The target was a bacterial type II toxin-antitoxin system RelE/ParE family toxin.

Target sequence: MKKLCTKWFKKWAEKALIKRSHLIEAIDNIEKGLSVADLGNNLFKIRVKRSGQGKRSGFRTIVAYRKEDRAIFLYGFGKNEKSNIEKAELHYLKKLGNDLLAIDVQQLEGFLEKQILFDLEVLK

Starting nanobody, numbered sequentially along the chain: QVQLVESGGGLVQPGRSLRLSCAASGYTLSDSAMAWYRQAPGKQRELVASILSTGLILYADSVKGRFTISRDNGKNTVYLQMNSLKPEDTAVYYCNVILRDYWGQGTQVTVSS

Folding the sequences together gives this model.
Amino acid sequence: MKKLCTKWFKKWAEKALIKRSHLIEAIDNIEKGLSVADLGNNLFKIRVKRSGQGKRSGFRTIVAYRKEDRAIFLYGFGKNEKSNIEKAELHYLKKLGNDLLAIDVQQLEGFLEKQILFDLEVLK
Amino acid sequence: QVQLVESGGGLVQPGRSLRLSCAASGYTLSDSAMAWYRQAPGKQRELVASILSTGLILYADSVKGRFTISRDNGKNTVYLQMNSLKPEDTAVYYCNVILRDYWGQGTQVTVSS
Repeated sequence: MKKLCTKWFKKWAEKALIKRSHLIEAIDNIEKGLSVADLGNNLFKIRVKRSGQGKRSGFRTIVAYRKEDRAIFLYGFGKNEKSNIEKAELHYLKKLGNDLLAIDVQQLEGFLEKQILFDLEVLK
Repeated sequence: QVQLVESGGGLVQPGRSLRLSCAASGYTLSDSAMAWYRQAPGKQRELVASILSTGLILYADSVKGRFTISRDNGKNTVYLQMNSLKPEDTAVYYCNVILRDYWGQGTQVTVSS
């Protein structure tokens, strides 16, 4: 199972001080059906823990997920910044997620090499 | 019902150019994720270039800087411009609609002196 994120998400998560371990835990929660909203088209809205005090709230993230294949963090936001994702944003993310779940191993390796996608389990 | 037809292949000398076309019928290619693959005799099919529905483009390292993928929505066609051709580019070239796994029959490209 590949655990990935987009370049945009990587930069956003770094600014939000989200630990990689929390992103990986959030993917495991999808498989357990915990804190997950199914958005259709293999997209899921999942919660990711916030570091520091106030562990009650966290971030909302959008993940493209196919069991035993790959999980890709596409988008994220804080609850205090935005109550929910906009319809136009979701439409774009469904297109992106569908593509990224459908690409073959050669294409996936190419996107990793070009730093369009990043592997969450590989340092840097 | 859906057909993808590749064309533009042929025999050319090293250093020359070819432009491959992939025309679709029964399916609209605008906003579709598309790829070009090639297969040389006795070798596995390999990715050459792709263009995703969001506009992201990927090239194989072996063709980067020499090949360009593009599309013309008005003609429902995807192109592969192949410049500075090498003998190693000799293969059957196939176009593919990624999300639907539609494939054409292929067009032969032979680069030989």

All structures and effects on binding described here came from computation, not experiment.

## Mutant 1: position 58

Lysine in place of Leu58, in the binder's CDR2, was predicted to be deleterious. The leucine had rested against target Gln107, Gly110, Phe111 and Lys114, whereas the mutant could not be placed reliably on the target. A positive charge was probably a poor match for an aromatic ring and a neighbouring lysine. The starting design remained the parent sequence.

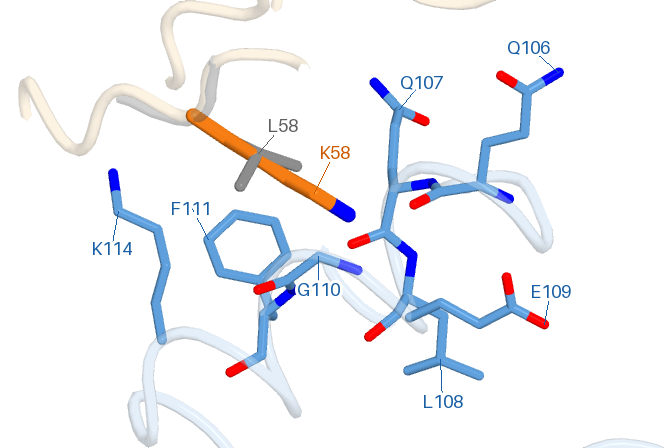
Lysine in place of Leu58, overlaid on the parent's pose near target Gln107, Phe111 and Lys114, with the old side chain gray, the new one orange and target residues blue. Each close-up shows one of several predicted models, with close polar atoms joined by dashes; some don't hold up in repeat predictions, and the text doesn't count them.

## Mutant 2: position 50

Tyrosine in place of Ser50, also in CDR2, was predicted to be harmful and was dropped. The serine had only grazed target Gln107, and with tyrosine no convincing complex emerged. There may have been too little room for a ring, however light the original contact.

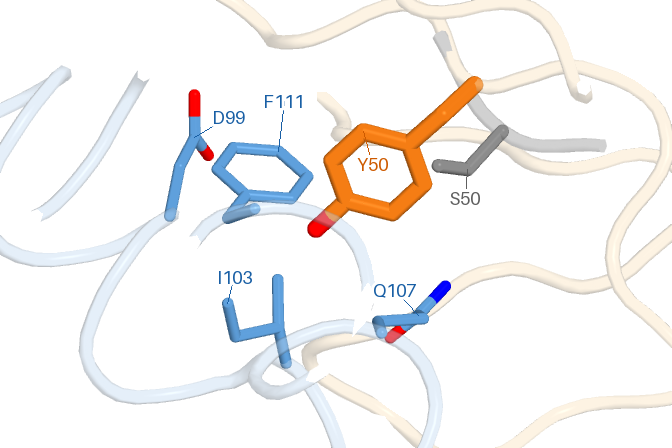
Tyrosine in place of Ser50, near target Asp99, Ile103, Gln107 and Phe111.

## Mutant 3: positions 58, 59 and 99

With tryptophan in place of Leu58 and aspartate in place of Tyr59 in CDR2, plus lysine in place of Leu99 in CDR3, the modelled interface improved. Tryptophan kept the packing against target Gln107, Gly110 and Phe111 and exchanged Lys114 for Gln106. Aspartate formed a salt bridge with target Lys114, which the tyrosine had merely brushed. The new lysine hydrogen-bonded to target Asn98, where leucine had packed, and also reached Ala102.

Against this, framework Tyr37 lost its hydrogen bond to target Asp104, and the backbones of binder Arg45 and Leu47 lost theirs to target Gln106. The salt bridge was a plausible source of the net gain, but no edit was tested alone. All three entered the parent sequence.

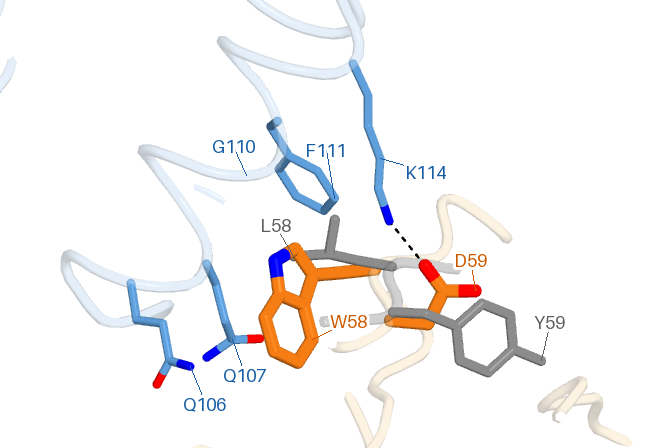
Tryptophan in place of Leu58 and aspartate in place of Tyr59, near target Gln106, Gln107, Phe111 and Lys114.

## Mutant 4: positions 33, 54 and 58

Tyrosine in place of Ala33 in CDR1, with asparagine in place of Thr54 and threonine in place of Trp58 in CDR2, was predicted to be severely damaging. The alanine had sat at the edge of target Asp99, the original threonine against target Tyr92, Lys95 and Leu96, and the tryptophan across the helix bearing target Phe111. No reliable binding mode remained, perhaps through crowding at position 33 and lost packing at 58, and the edits were discarded.

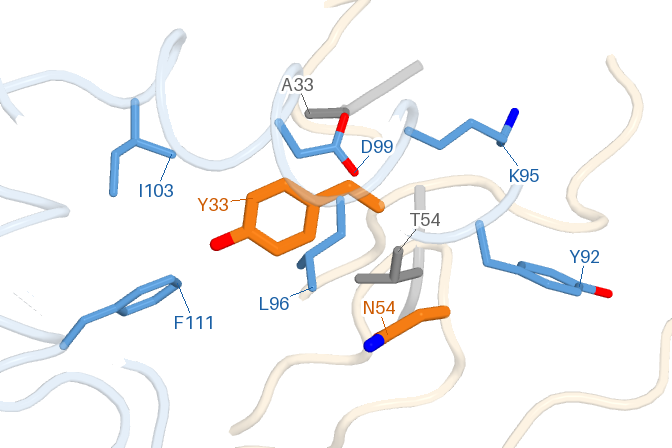
Asparagine in place of Thr54 and tyrosine in place of Ala33, near target Tyr92, Leu96 and Asp99.

## Mutant 5: positions 52, 53 and 54

Phenylalanine in place of Leu52, arginine in place of Ser53 and phenylalanine in place of Thr54 were together predicted to be strongly deleterious. In the parent sequence, which was retained, the leucine packed against target Asp99 and Phe111, and the serine hydrogen-bonded to that aspartate through both backbone and side chain. Enlarging three consecutive CDR2 residues probably overfilled this closely fitted patch, as the mutant found no credible placement.

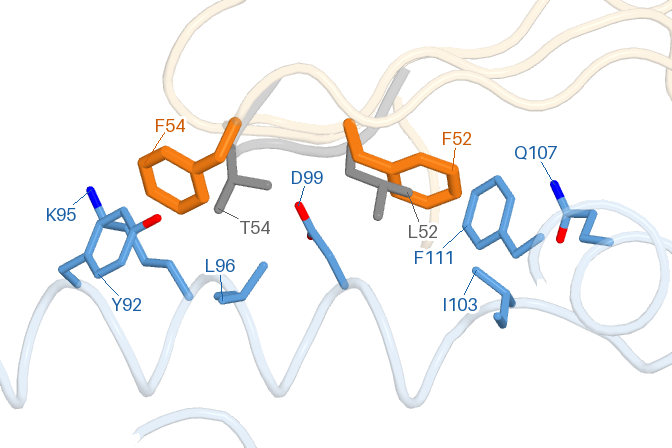
Phenylalanines in place of Thr54 and Leu52, near target Tyr92, Leu96, Asp99 and Phe111.

## Mutant 6: positions 52, 54 and 56

With phenylalanine in place of Leu52, tryptophan in place of Thr54 and lysine in place of Leu56, all in CDR2, the modelled interface deteriorated sharply. The old side chains had covered a largely hydrophobic target surface, from Tyr92 and Leu96 through Phe111 to Ile116, the partner of binder Leu56. Either bulk or charge could explain why the complex became uncertain. None of the edits was kept.

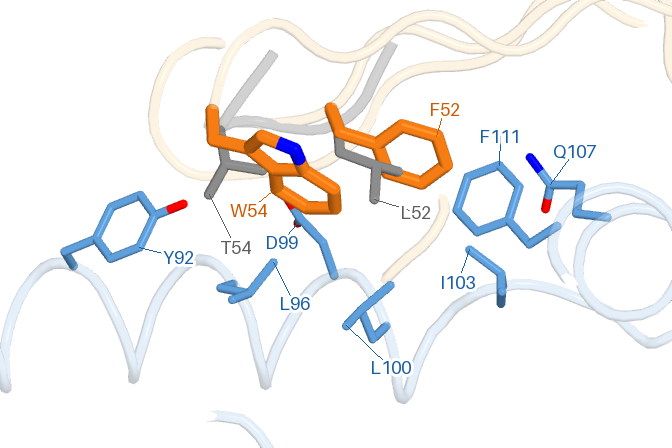
Tryptophan in place of Thr54 and phenylalanine in place of Leu52, near target Tyr92, Leu96, Asp99 and Phe111.

## Mutant 7: position 54

Valine in place of Thr54 was predicted to be highly beneficial. Its target partners were the same as before: Tyr92, Lys95 and Leu96. Valine has nearly the shape of threonine, with a methyl replacing the hydroxyl, so the likely gain was a nonpolar match to the ring, the leucine and the lysine's aliphatic stem, without the cost of burying a polar group. The edit joined the parent sequence.

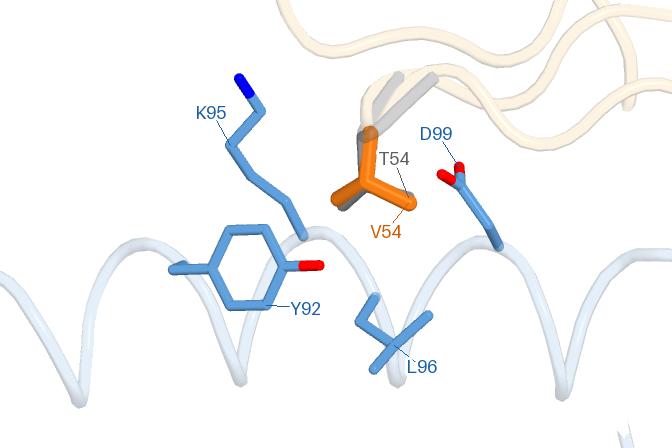
Valine in place of Thr54, near target Tyr92, Lys95, Leu96 and Asp99.

## Mutant 8: positions 31, 32, 52 and 56

This mutant combined lysine in place of Asp31 and alanine in place of Ser32 in CDR1 with phenylalanines in place of Leu52 and Leu56. It was predicted to be very harmful and was set aside, having given no dependable complex. Binder Asp31 had formed a salt bridge with target Lys95, so reversing its charge may have brought repulsion, while the serine had scarcely met target Asp99. The rings may also have fitted poorly where leucines had lain against target Phe111 and Ile116.

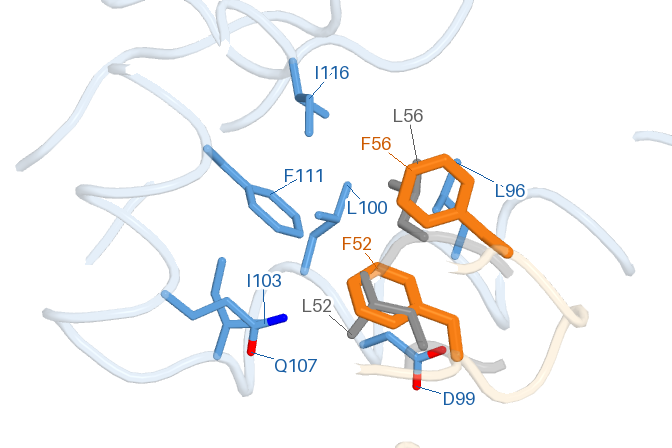
Phenylalanines in place of Leu52 and Leu56, near target Asp99, Phe111 and Ile116.

## Mutant 9: positions 32, 56, 58 and 99

Glutamine in place of Ser32, isoleucine in place of Leu56, leucine in place of Trp58 and valine in place of Lys99 were jointly predicted to be advantageous. Isoleucine reached target Phe111 as well as Ile116, and the restored leucine regained target Lys114 at the expense of Gln106. Valine lay against target Asn98, whereas lysine in the parent sequence had leaned on Ala102. The glutamine made no lasting contact.

Elsewhere, binder Ala33 settled against target Asp99, and framework Tyr37 gained hydrogen bonds to target Asp104 and Gln107. Compact aliphatic side chains may have let the whole face seat better, though their contributions could not be separated. All four edits were carried forward.

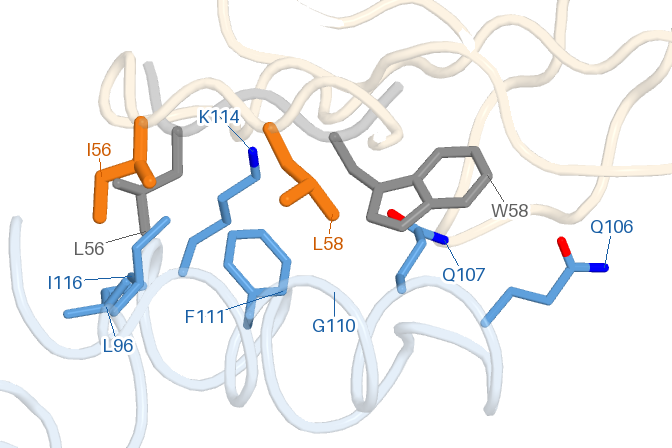
Leucine in place of Trp58 and isoleucine in place of Leu56, near target Gln107, Phe111, Lys114 and Ile116.

## Mutant 10: position 52

Valine in place of Leu52 was predicted to be severely deleterious, so leucine stayed. Valine still touched target Asp99 and Phe111, but binder Tyr37 and Ser50 lost hydrogen bonds to target Gln107, and binder Val99 came away from target Asn98. Leucine's extra reach appeared to help position the surrounding interface.

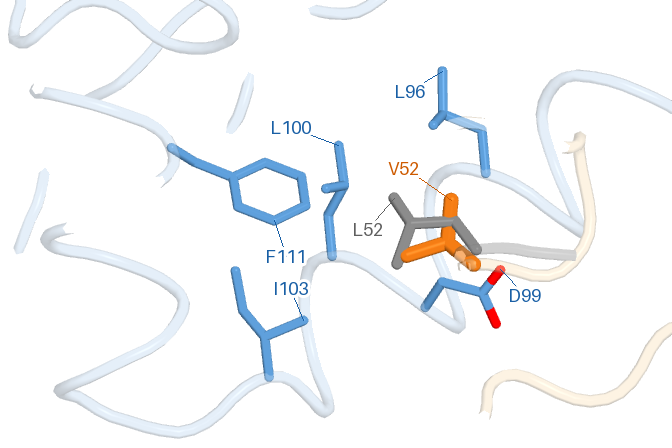
Valine in place of Leu52, near target Leu96, Asp99 and Phe111.

## Mutant 11: positions 31, 52 and 54

Asparagine in place of Asp31, arginine in place of Leu52 and isoleucine in place of Val54 were predicted to be very damaging as a set and were not adopted. No trustworthy complex was obtained. The aspartate by now only skimmed target Lys95, and isoleucine added just one carbon, so the main suspect was the long, charged arginine in leucine's seat against target Phe111, even with target Asp99 nearby.

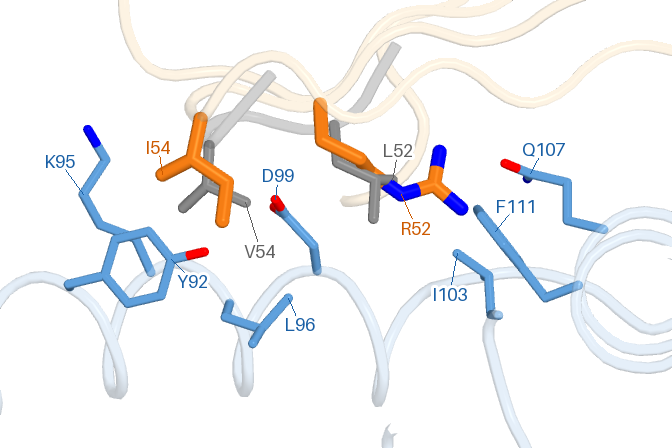
Arginine in place of Leu52 and isoleucine in place of Val54, overlaid on the parent's pose near target Tyr92, Leu96, Asp99 and Phe111.

## Mutant 12: positions 50, 53, 58 and 59

Given asparagine in place of Ser50, aspartate in place of Ser53, phenylalanine in place of Leu58 and glutamate in place of Asp59, the modelled interface deteriorated greatly. The serines had hydrogen-bonded to target Gln107 and Asp99 respectively, the leucine had packed around target Gly110, and the aspartate had only glanced off target Lys114. The mutant had no well-defined position, possibly because the new carboxylate at 53 repelled target Asp99. The parent sequence stood.

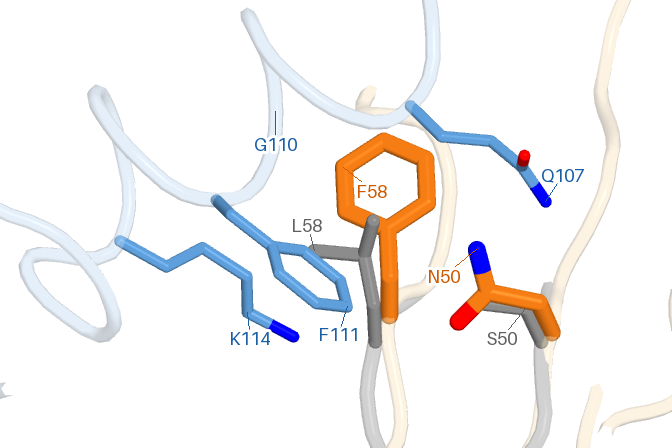
Phenylalanine in place of Leu58 and asparagine in place of Ser50, near target Gln107, Gly110, Phe111 and Lys114.

## Mutant 13: position 100

Proline in place of Arg100, in CDR3, was predicted to be harmful and was rejected. Neither residue made steady contact with the target, yet packing was lost between binder Val99 and target Asn98, and between binder Ala33 and target Asp99. Proline's restricted backbone may have reshaped the loop.

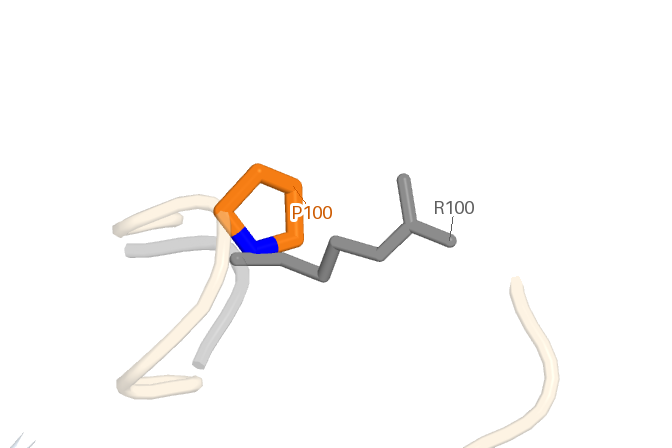
Proline in place of Arg100, with no target residue close enough to show.

## Mutant 14: positions 52, 54, 59 and 98

Glutamine in place of Leu52, alanine in place of Val54, glutamate in place of Asp59 and leucine in place of Ile98 made a mutant predicted to be strongly deleterious. The CDR3 isoleucine had nestled against target Ala102, Ile103 and Gln107. Changing its branching, while making position 52 polar and trimming 54, probably weakened several nonpolar contacts at once. The binder could not be placed with confidence, and the edits went no further.

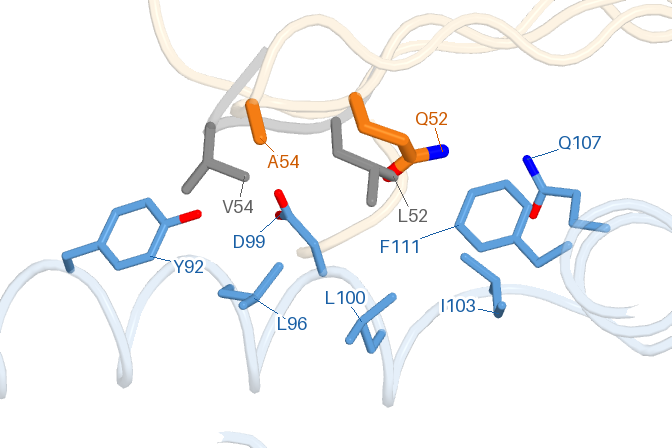
Glutamine in place of Leu52 and alanine in place of Val54, near target Tyr92, Leu96, Asp99 and Phe111.

## Mutant 15: positions 34, 54, 58 and 99

With valine in place of Met34 in CDR1, threonine in place of Val54, asparagine in place of Leu58 and leucine in place of Val99, the modelled interface deteriorated markedly. Threonine lost the contact with target Lys95. Asparagine hydrogen-bonded to the backbone of target Gln107 but gave up Lys114, and binder Ala33 slipped off target Asp99. Position 34 still had no steady partner, and 99 still met target Asn98. Undoing the valine of mutant 7 probably explained part of the loss, and the parent sequence was kept.

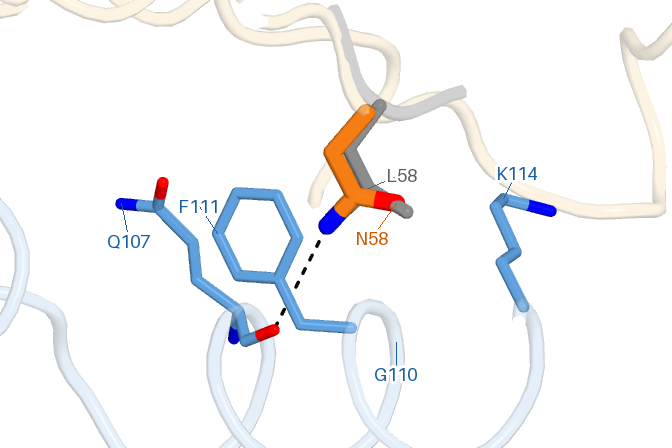
Asparagine in place of Leu58, near target Gln107, Gly110, Phe111 and Lys114.

## Mutant 16: position 53

Arginine in place of Ser53 was predicted to be neutral. It preserved the backbone hydrogen bond to target Asp99 and replaced the serine's side-chain bond with a salt bridge, while also packing against target Lys95 and Asp99 and hydrogen-bonding to Asn98. The cost of ordering and desolvating a long side chain may have cancelled these additions. Serine stayed, but the result pointed to the phenylalanines as the likelier trouble in mutant 5.

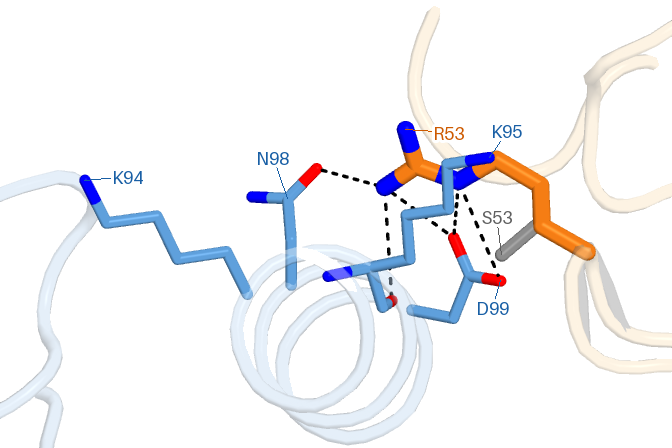
Arginine in place of Ser53, near target Lys95, Asn98 and Asp99.

## Mutant 17: positions 31, 53, 54 and 56

Glutamine in place of Asp31, aspartate in place of Ser53, methionine in place of Val54 and proline in place of Ile56 were together predicted to be highly damaging and were not retained. No clear binding mode survived. Aspartate may again have repelled target Asp99, methionine may have crowded target Tyr92 and Leu96, and proline could have bent CDR2 away from target Phe111 and Ile116.

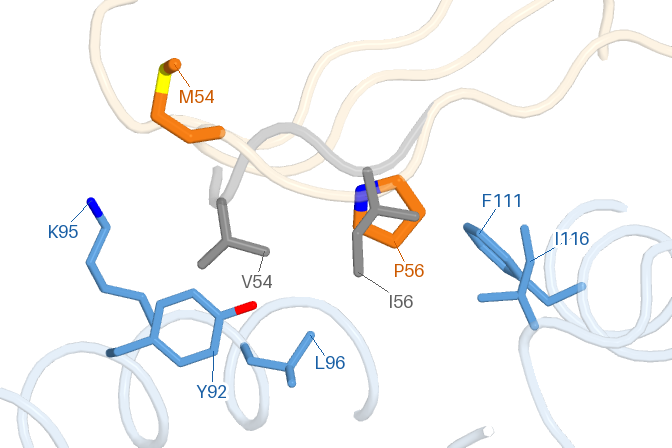
Methionine in place of Val54 and proline in place of Ile56, overlaid on the parent's pose near target Tyr92, Leu96, Phe111 and Ile116.

## The final design and the target's preferences

Mutant 9 was the best design, with a confidently modelled interface predicted to be far better than the starting one. It differed from the start by Gln32, Val54, Ile56, Asp59 and Val99.

Final sequence: QVQLVESGGGLVQPGRSLRLSCAASGYTLSDQAMAWYRQAPGKQRELVASILSVGIILDADSVKGRFTISRDNGKNTVYLQMNSLKPEDTAVYYCNVIVRDYWGQGTQVTVSS

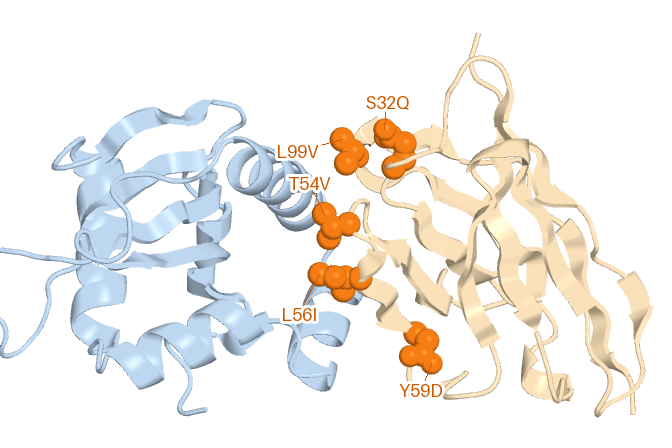
The final complex, with the target pale blue, the binder pale orange and side chains that differ from the start as orange spheres.

The predictions favored a CDR2 of modestly sized aliphatic residues: Leu52 against target Asp99 and Phe111, Val54 against Tyr92, Lys95 and Leu96, Ile56 against Phe111 and Ile116, and Leu58 along the target from Gln107 to Lys114. Single edits gave the clearest support to leucine at 52 and valine at 54. In CDR3, Ile98 extended this packing to target Ala102, Ile103 and Gln107, and Val99 to target Asn98.

Around that core, the favored design supplied hydrogen bonds: serine at 53 for target Asp99, with arginine tolerated, a small serine at 50 for target Gln107, and framework Tyr37 for target Asp104 and Gln107. The backbones of binder Arg45 and Leu47 held target Gln106. The final salt bridge to target Lys114 came from framework Asp61 rather than Asp59, despite the like charge of target Glu113 nearby.

The predictions argued against shortening binder Leu52, and against lysine at 58, tyrosine at 50 and proline at 100. Aromatic rings at 52 or 54 and aspartate at 53 also looked unfavorable, although these appeared only alongside other edits.